The target is the tRNA threonylcarbamoyladenosine biosynthesis protein TsaE, from the Terrabacteria group.

Target sequence: MYKERIVNNVEDMNDFAQQLSTHVFPGFVLCLEGDLGAGKTTLTKYLGKAIGIDDMINSPTFTIMKIYEGKLPLYHMDVYRLNGIGADYDLEDYIYRDGLCVIEWYKHIIDSLPEDRLVIEIEIQGPTKRLLKMEGHGTYEAIVEALSN

Starting minibinder sequence: LSELSEEEKRERRLEGTDSIQRGLQKVDDKVDAIYEAGENPTEEQLQEIFEEGLEDLEKRFEKSDIEESLFQDFVDFLEEGLERAKEEARESQ

In silico complex, binder last:
Amino acid sequence: MYKERIVNNVEDMNDFAQQLSTHVFPGFVLCLEGDLGAGKTTLTKYLGKAIGIDDMINSPTFTIMKIYEGKLPLYHMDVYRLNGIGADYDLEDYIYRDGLCVIEWYKHIIDSLPEDRLVIEIEIQGPTKRLLKMEGHGTYEAIVEALSN
Amino acid sequence: LSELSEEEKRERRLEGTDSIQRGLQKVDDKVDAIYEAGENPTEEQLQEIFEEGLEDLEKRFEKSDIEESLFQDFVDFLEEGLERAKEEARESQ
């Protein structure tokens, strides 16, 4: 299922994150794509707050993943640099755990991801305006439809 | 004794990698705290954070069952992050 949603400002992004938070479940996989400054980390911050994380959420720099504790564990991954690093990382151990997995630049590890996932591509359309391109398969189809309203 | 189930072996390995990942996260959080205070980290601050972080990671590795090659991959990733952060600090200085 594919749907689009316009976000005009940070308040609209926060509203989107609040709505998304009502659909998350243990083992939820959220894949984020978009150019630098598109809002991937901003969405992740609002989503983390919506599930009760009070910690500051930033994109990992010195590690591939950060772990936060809310109503669900949040596994926030940025796999941009993983390409070209020879590592026997067991990212699948976190992707399939009982938490919310948020993966920035997910295409770098697409062969390791479950087919059932929520994909959101954030396209810049102005200084504060974004287009959210949402795609969900399997159990995520109903969630994509709900978020488009 | 010598026949841990595959699930038990996986859980022990995950405990080790989880410990190392949490140590790396502490490094990230120390750098983030500087930005949160409205500042840019200096090369000297970054080097100090890296050295303290590496000491902590070595202690975590010693207590873990993970392979040294996997531990080195984590350290290599940290070192690459340090060099990128130092470059940004030079440009901001």

Every structure here was computed, and every binding outcome was inferred from those predictions rather than measured.

The first round made two changes to the starting binder, Q21N and E80L, and the pair was predicted to weaken binding. Binder Gln21, on helix 1, had hydrogen-bonded to target Thr63 and rested against Met65, while binder Glu80, on helix 3, had formed a salt bridge with target Arg81. The variant could not be placed reliably on the target, so its contacts were unknown. Asparagine's shorter reach, leucine's lack of charge or both may have been responsible. The starting design remained the parent.

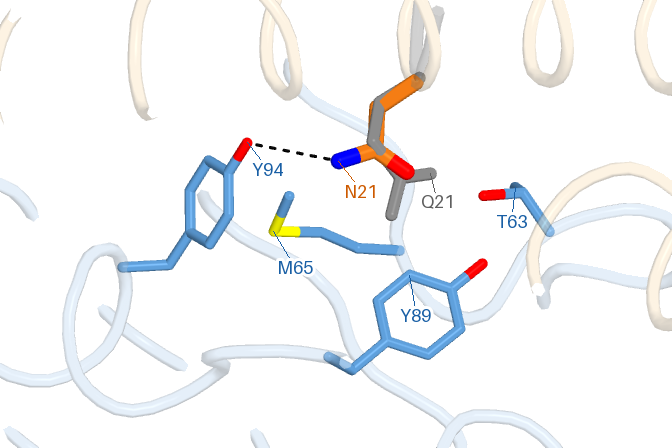
Q21N near target Thr63, Met65, Tyr89 and Tyr94, with the old side chain in gray, the new one in orange and target residues in blue. The close-ups each come from a single predicted structure, whose polar contacts are dashed; the description keeps to bonds found in a majority of the models.

R10K, on helix 1, was predicted to be harmless. The arginine had made a salt bridge with target Asp93, which the lysine only grazed. That ion pair therefore seemed dispensable, but with nothing gained, the parent stayed.

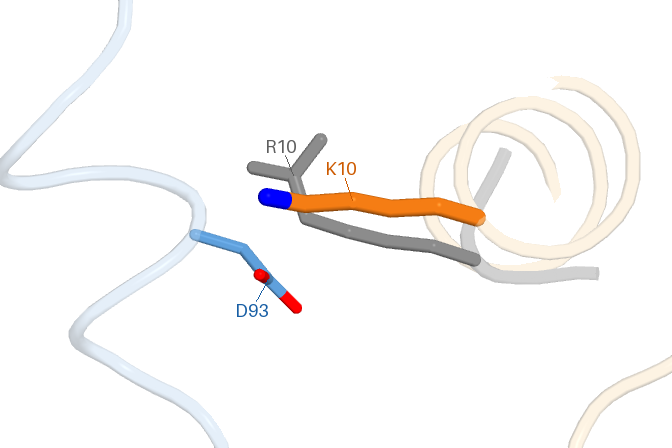
R10K beside target Asp93.

With D28S, the design was predicted to bind more weakly. Binder Asp28, on helix 1, had nestled against a target loop, hydrogen-bonding to the backbone of Thr61, Phe62 and Thr63 while pairing with target Lys66. The serine variant had no trustworthy bound model. A carboxylate can accept hydrogen bonds from several backbone amides at once, which a short, neutral serine probably could not imitate.

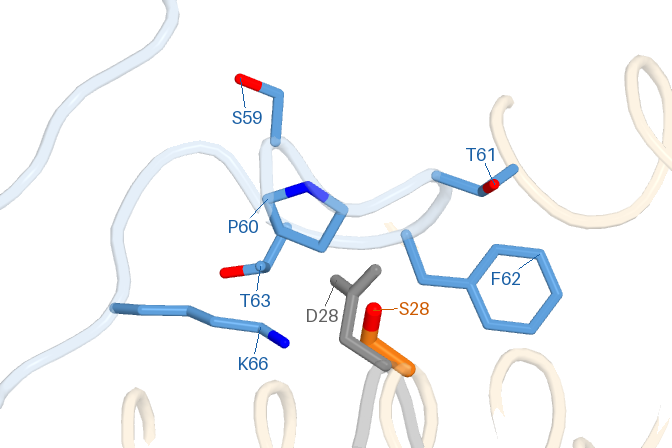
D28S with the target's Ser59 to Thr63 stretch and Lys66.

The next change, R13Y on helix 1, was predicted to be harmful. Binder Arg13 had formed a salt bridge with target Asp90, and with tyrosine there the binding geometry became uncertain. Losing a positive charge beside an acidic loop was a plausible cause, though a poor fit for the ring could not be excluded.

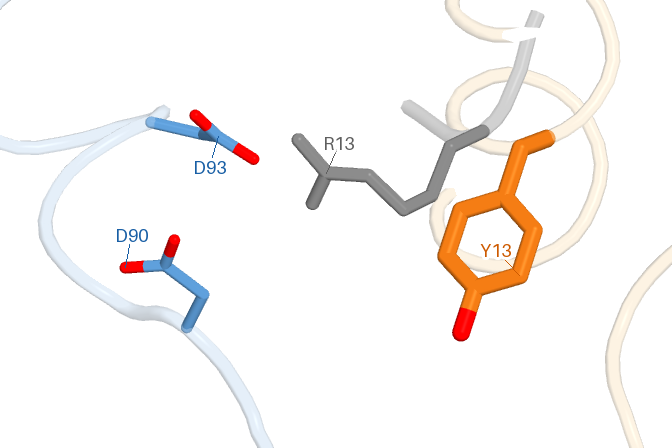
R13Y near target Asp90 and Asp93.

On helix 3, D73K was predicted to strengthen binding. The aspartate had only skimmed target Gly86 and Asp88, whereas the lysine lay against target Asp88 and Tyr89 and made a salt bridge with Asp88. Turning a like-charge neighbour into an attractive partner likely explained the gain, which came even though binder Gln21 lost its hydrogen bond to target Thr63. This variant became the parent.

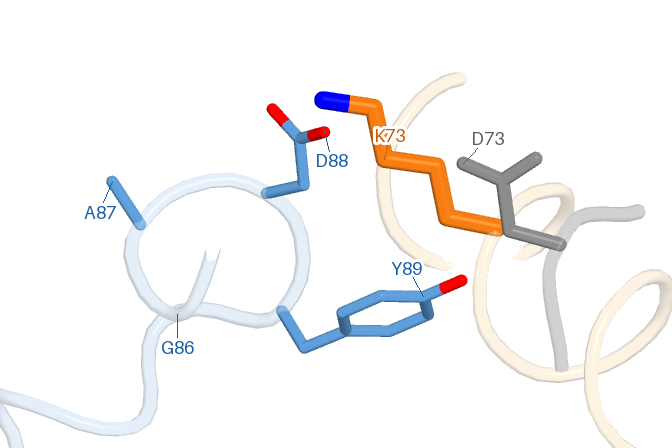
D73K alongside target Gly86, Ala87, Asp88 and Tyr89.

L70K and L78M, both on helix 3, were together predicted to be helpful. Binder Leu70 had leaned on target Tyr89 and Asp90, and the lysine gave up the tyrosine contact but formed a salt bridge with Asp90. At position 78, methionine made only slight contact with target Phe62, where leucine had sat more closely. Elsewhere, binder Thr17 gained a hydrogen bond to target Asp90, binder Asp18 settled against target Tyr94, and binder Gln21 recovered its bond to target Thr63. Another positive charge facing the acidic loop was an appealing explanation, but the round did not separate the two changes. Both were carried forward.

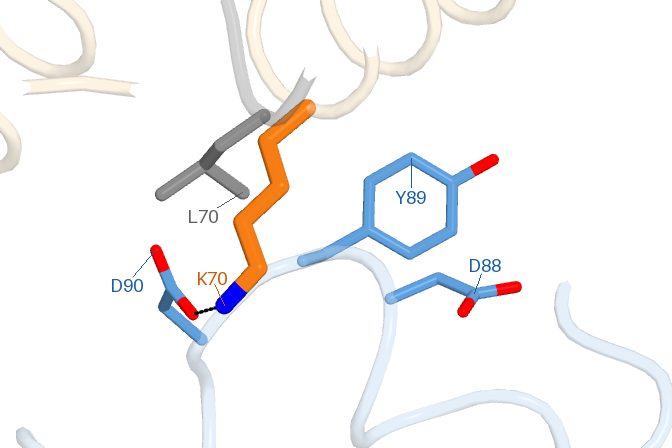
L70K with target Asp88, Tyr89 and Asp90.

Pairing L14A with D18M on helix 1 was predicted to weaken binding. Binder Leu14 had rested on target Asp93, and alanine hardly reached that residue or Tyr94. Methionine at position 18 kept contact with target Tyr94, including a backbone hydrogen bond, but lost the aspartate's side-chain hydrogen bond to it and the salt bridge with target Arg97. Binder Thr17 also came away from target Tyr94, and binder Asp28 lost its pairing with target Lys66. Either change could have loosened this patch, and neither was kept.

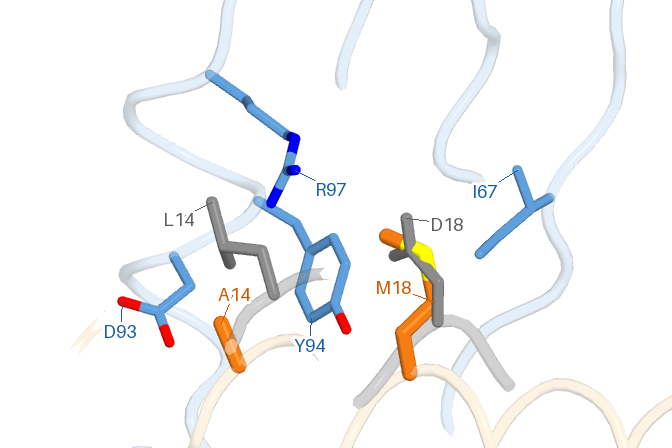
D18M and L14A among target Ile67, Asp93, Tyr94 and Arg97.

A variant carrying G81F on helix 3 was predicted to bind more weakly than the parent. The glycine had scarcely met target Phe62 and Arg81, and the new ring did lie against Phe62. However, contacts shifted along helix 1. Some appeared, including a salt bridge from binder Glu11 to target Arg97, while binder Thr17 and Gln21 lost their hydrogen bonds to target Asp90 and Thr63. The added bulk may have nudged the whole binder into a less favorable fit.

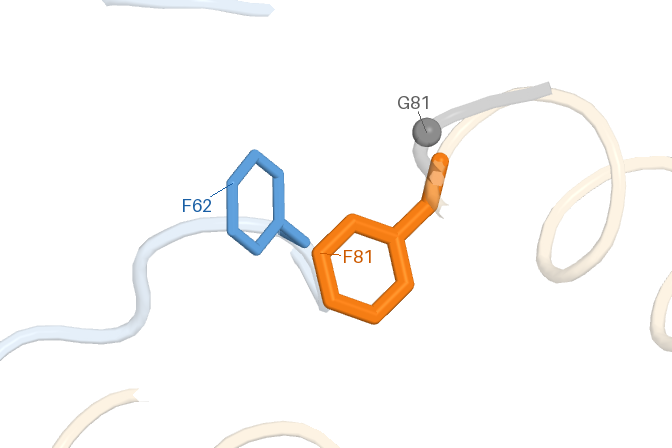
G81F beside target Phe62, with the old binder laid onto the new pose.

Q21Y was predicted to strengthen binding greatly. The glutamine had hydrogen-bonded to target Thr63 and touched Met65. Tyrosine gave up that bond but kept the Met65 contact, added one with target Tyr94 and hydrogen-bonded to the backbone of target Tyr89. This site apparently suited a large ring with a polar tip, able to cover nonpolar surface while reaching a backbone partner. The variant took over as parent.

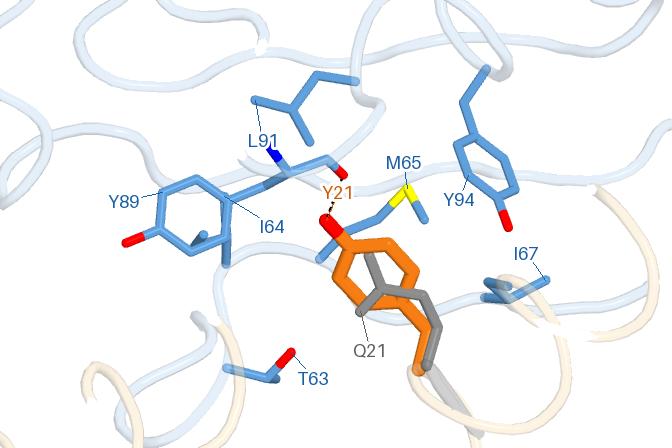
Q21Y among target residues including Thr63, Met65, Tyr89 and Tyr94.

The combination of R22M and L82A was predicted to leave binding about the same. Binder Arg22, on helix 1, had lain across target Ile67 and paired with Glu69, and methionine held no lasting contact. Position 82, on helix 3, only brushed target Phe62 with either side chain, while binder Phe50 gained contact with that ring. The arginine's contacts were either minor or compensated for, and the parent was retained.

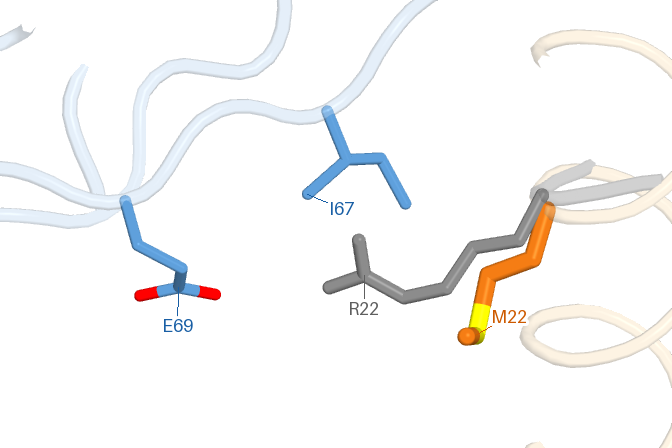
R22M near target Ile67 and Glu69.

D28R came with the reversion M78L, and together they were predicted to be very harmful. Arginine still touched target Phe62, Thr63 and Lys66, but it lost the aspartate's hydrogen bonds to the loop backbone and put a positive charge beside Lys66. Binder Val31 also lost contact with target Phe62. At position 78, methionine's faint touch on that ring gave way to no consistent contact. The charge reversal looked the likelier cause, given the result with serine, although it was not tested alone.

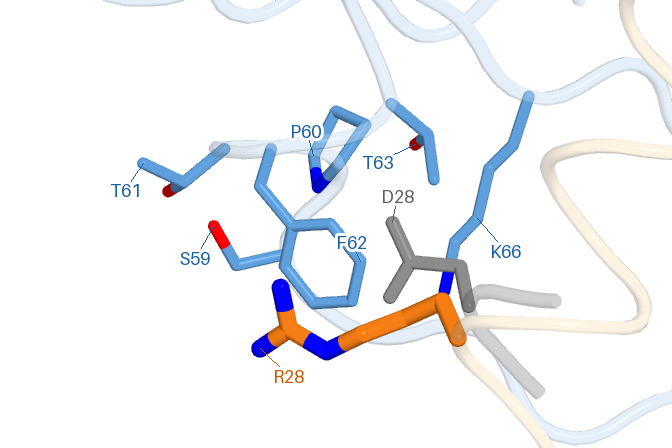
D28R with target Pro60, Thr61, Phe62, Thr63 and Lys66.

Near the end of helix 1, E36L was predicted to be harmless. The glutamate had rested against target Met56, which leucine only just reached, and binder Lys73 lost its contact with target Tyr89. Offering the methionine a hydrophobic neighbour brought no apparent benefit, so the change was dropped.

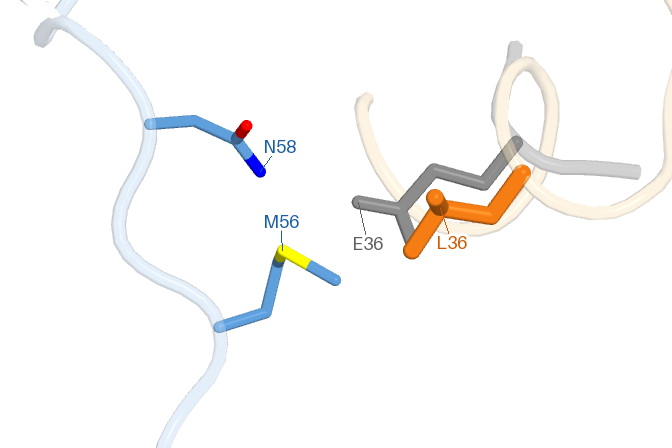
E36L near target Met56 and Asn58.

The round combining L24Q and R84E was predicted to make little difference to binding. On helix 1, glutamine preserved the leucine's contact with target Thr63 and added a hydrogen bond to it. On helix 3, glutamate replaced a like-charge approach to target Arg81 with a salt bridge. Both looked favorable locally, but binder Asp28 lost its salt bridge with target Lys66. That loss, or the cost of stripping water from polar groups, may have offset the gains. The parent stayed.

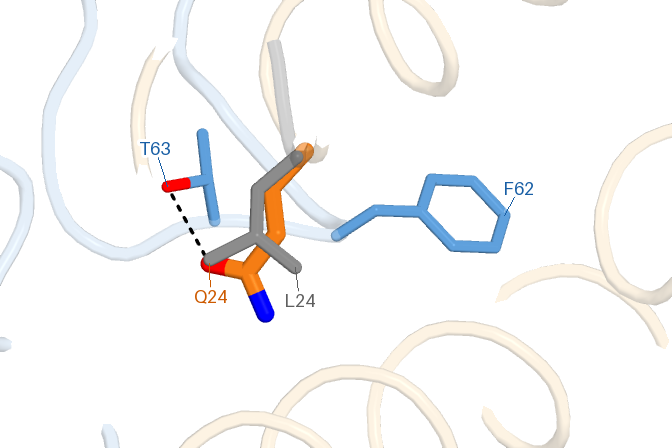
L24Q beside target Phe62 and Thr63.

With E36Q, the design was predicted to bind about as tightly as the parent, and it was not carried forward. Glutamine traded the glutamate's contact with target Met56 for glancing ones with Met56 and Asn58, and binder Asp28 lost its bond to the backbone of target Thr63. Taken with the leucine variant, this suggested that position 36 contributed little.

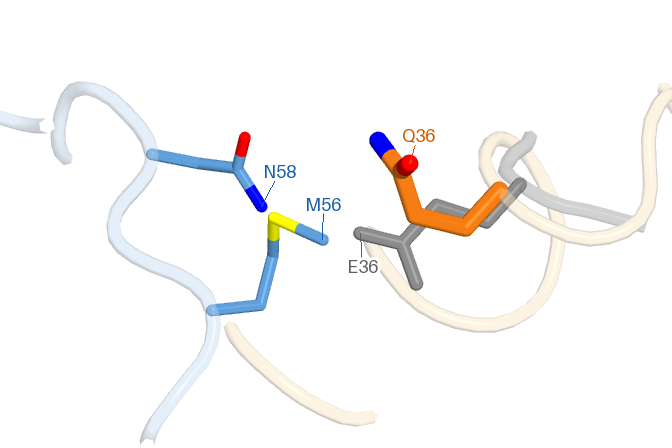
E36Q with target Met56 and Asn58.

D28T was predicted to weaken binding. Threonine stayed against target Phe62 and Lys66 but made neither the aspartate's hydrogen bonds to the loop backbone nor its salt bridge. A new pairing of binder Glu11 with target Arg97 did not make up for this. As with serine, a hydroxyl seemed a poor substitute for the carboxylate.

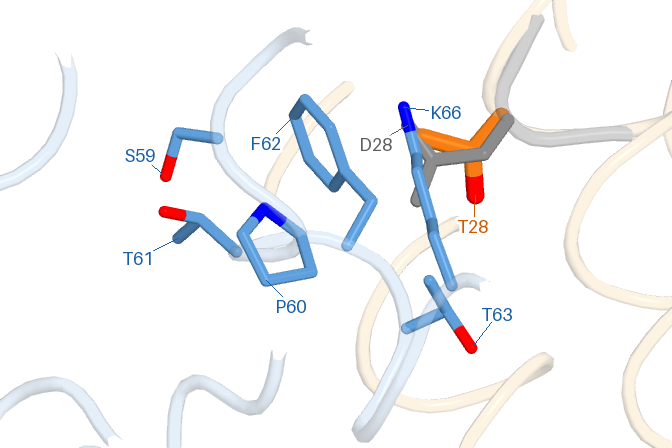
D28T beside the target's Ser59 to Thr63 stretch and Lys66.

A design with both D18Q and Y21G was predicted to bind far more weakly. Glutamine at position 18 still touched target Tyr94, but without the hydrogen bonds to it or the salt bridge to target Arg97. Glycine kept none of the tyrosine's contacts with target Met65, Tyr89 and Tyr94, and it also tends to destabilize helices. Nearby, binder Thr17 let go of target Tyr94, and binder Arg22 of target Ile67 and Glu69. The whole patch appeared to loosen, though each change's share was unclear.

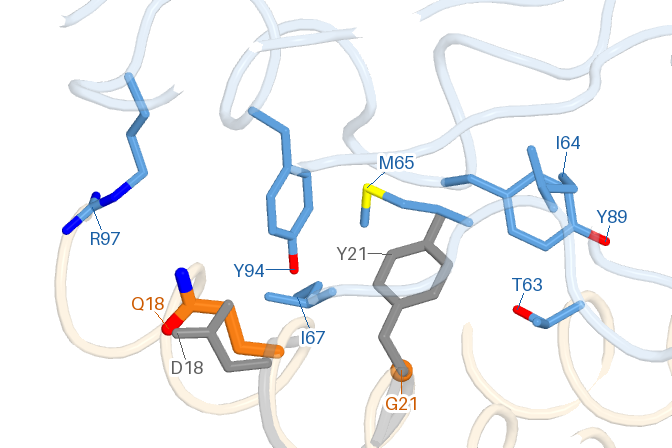
D18Q and Y21G among target residues including Met65, Ile67, Tyr89, Tyr94 and Arg97.

E80D was predicted to be harmless. The shorter aspartate preserved the glutamate's salt bridge with target Arg81, and binder Met78 made fuller contact with target Phe62. Either acid seemed able to serve here, perhaps because arginine is flexible enough to adjust, and the parent was kept.

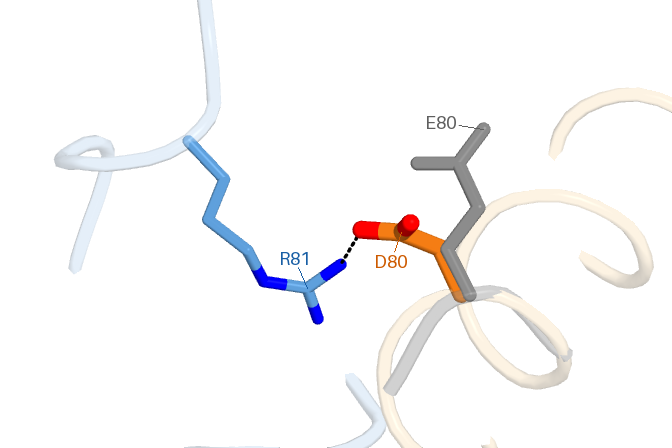
E80D beside target Arg81.

The best design overall carried Q21Y, L70K, D73K and L78M. It had a confidently modelled interface and was predicted to bind far more tightly than the starting binder.

Final sequence: LSELSEEEKRERRLEGTDSIYRGLQKVDDKVDAIYEAGENPTEEQLQEIFEEGLEDLEKRFEKSDIEESKFQKFVDFMEEGLERAKEEARESQ

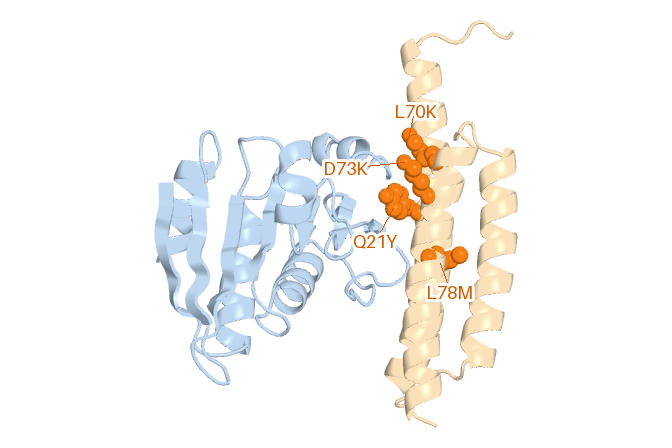
The whole final complex, with the target in pale blue, the binder in pale orange and the side chains that differ from the start as orange spheres.

Against this target, the predictions favored two anchors on binder helix 1. One was aspartate at position 28, bonding to the backbone of target Thr61 to Thr63 and pairing with Lys66. The other was tyrosine at position 21, lying against target Met65 and Tyr94 and reaching the Tyr89 backbone. Binder Leu14 and Asp18, facing target Tyr94 and Arg97, also looked worth keeping, although they were altered only in paired changes.

On helix 3, the predictions favored positive charge toward the target's acidic loop: lysine at position 73 for Asp88 and, less certainly, at position 70 for Asp90. Either acid at position 80 suited target Arg81. Binder Phe74 and Phe77 supplied aromatic contact with target Tyr89, and Phe77 also with the region around target Phe62 and Arg81, but neither was varied. Binder positions 10, 22, 24, 36, 82 and 84 tolerated the changes tried.

The predictions argued against a small hydroxyl side chain or a positive charge at position 28, phenylalanine in place of binder Gly81, tyrosine in place of binder Arg13, and stripping contacts from the patch around target Tyr94. They also favored judging a change across the whole interface, since a new local contact sometimes came with losses elsewhere.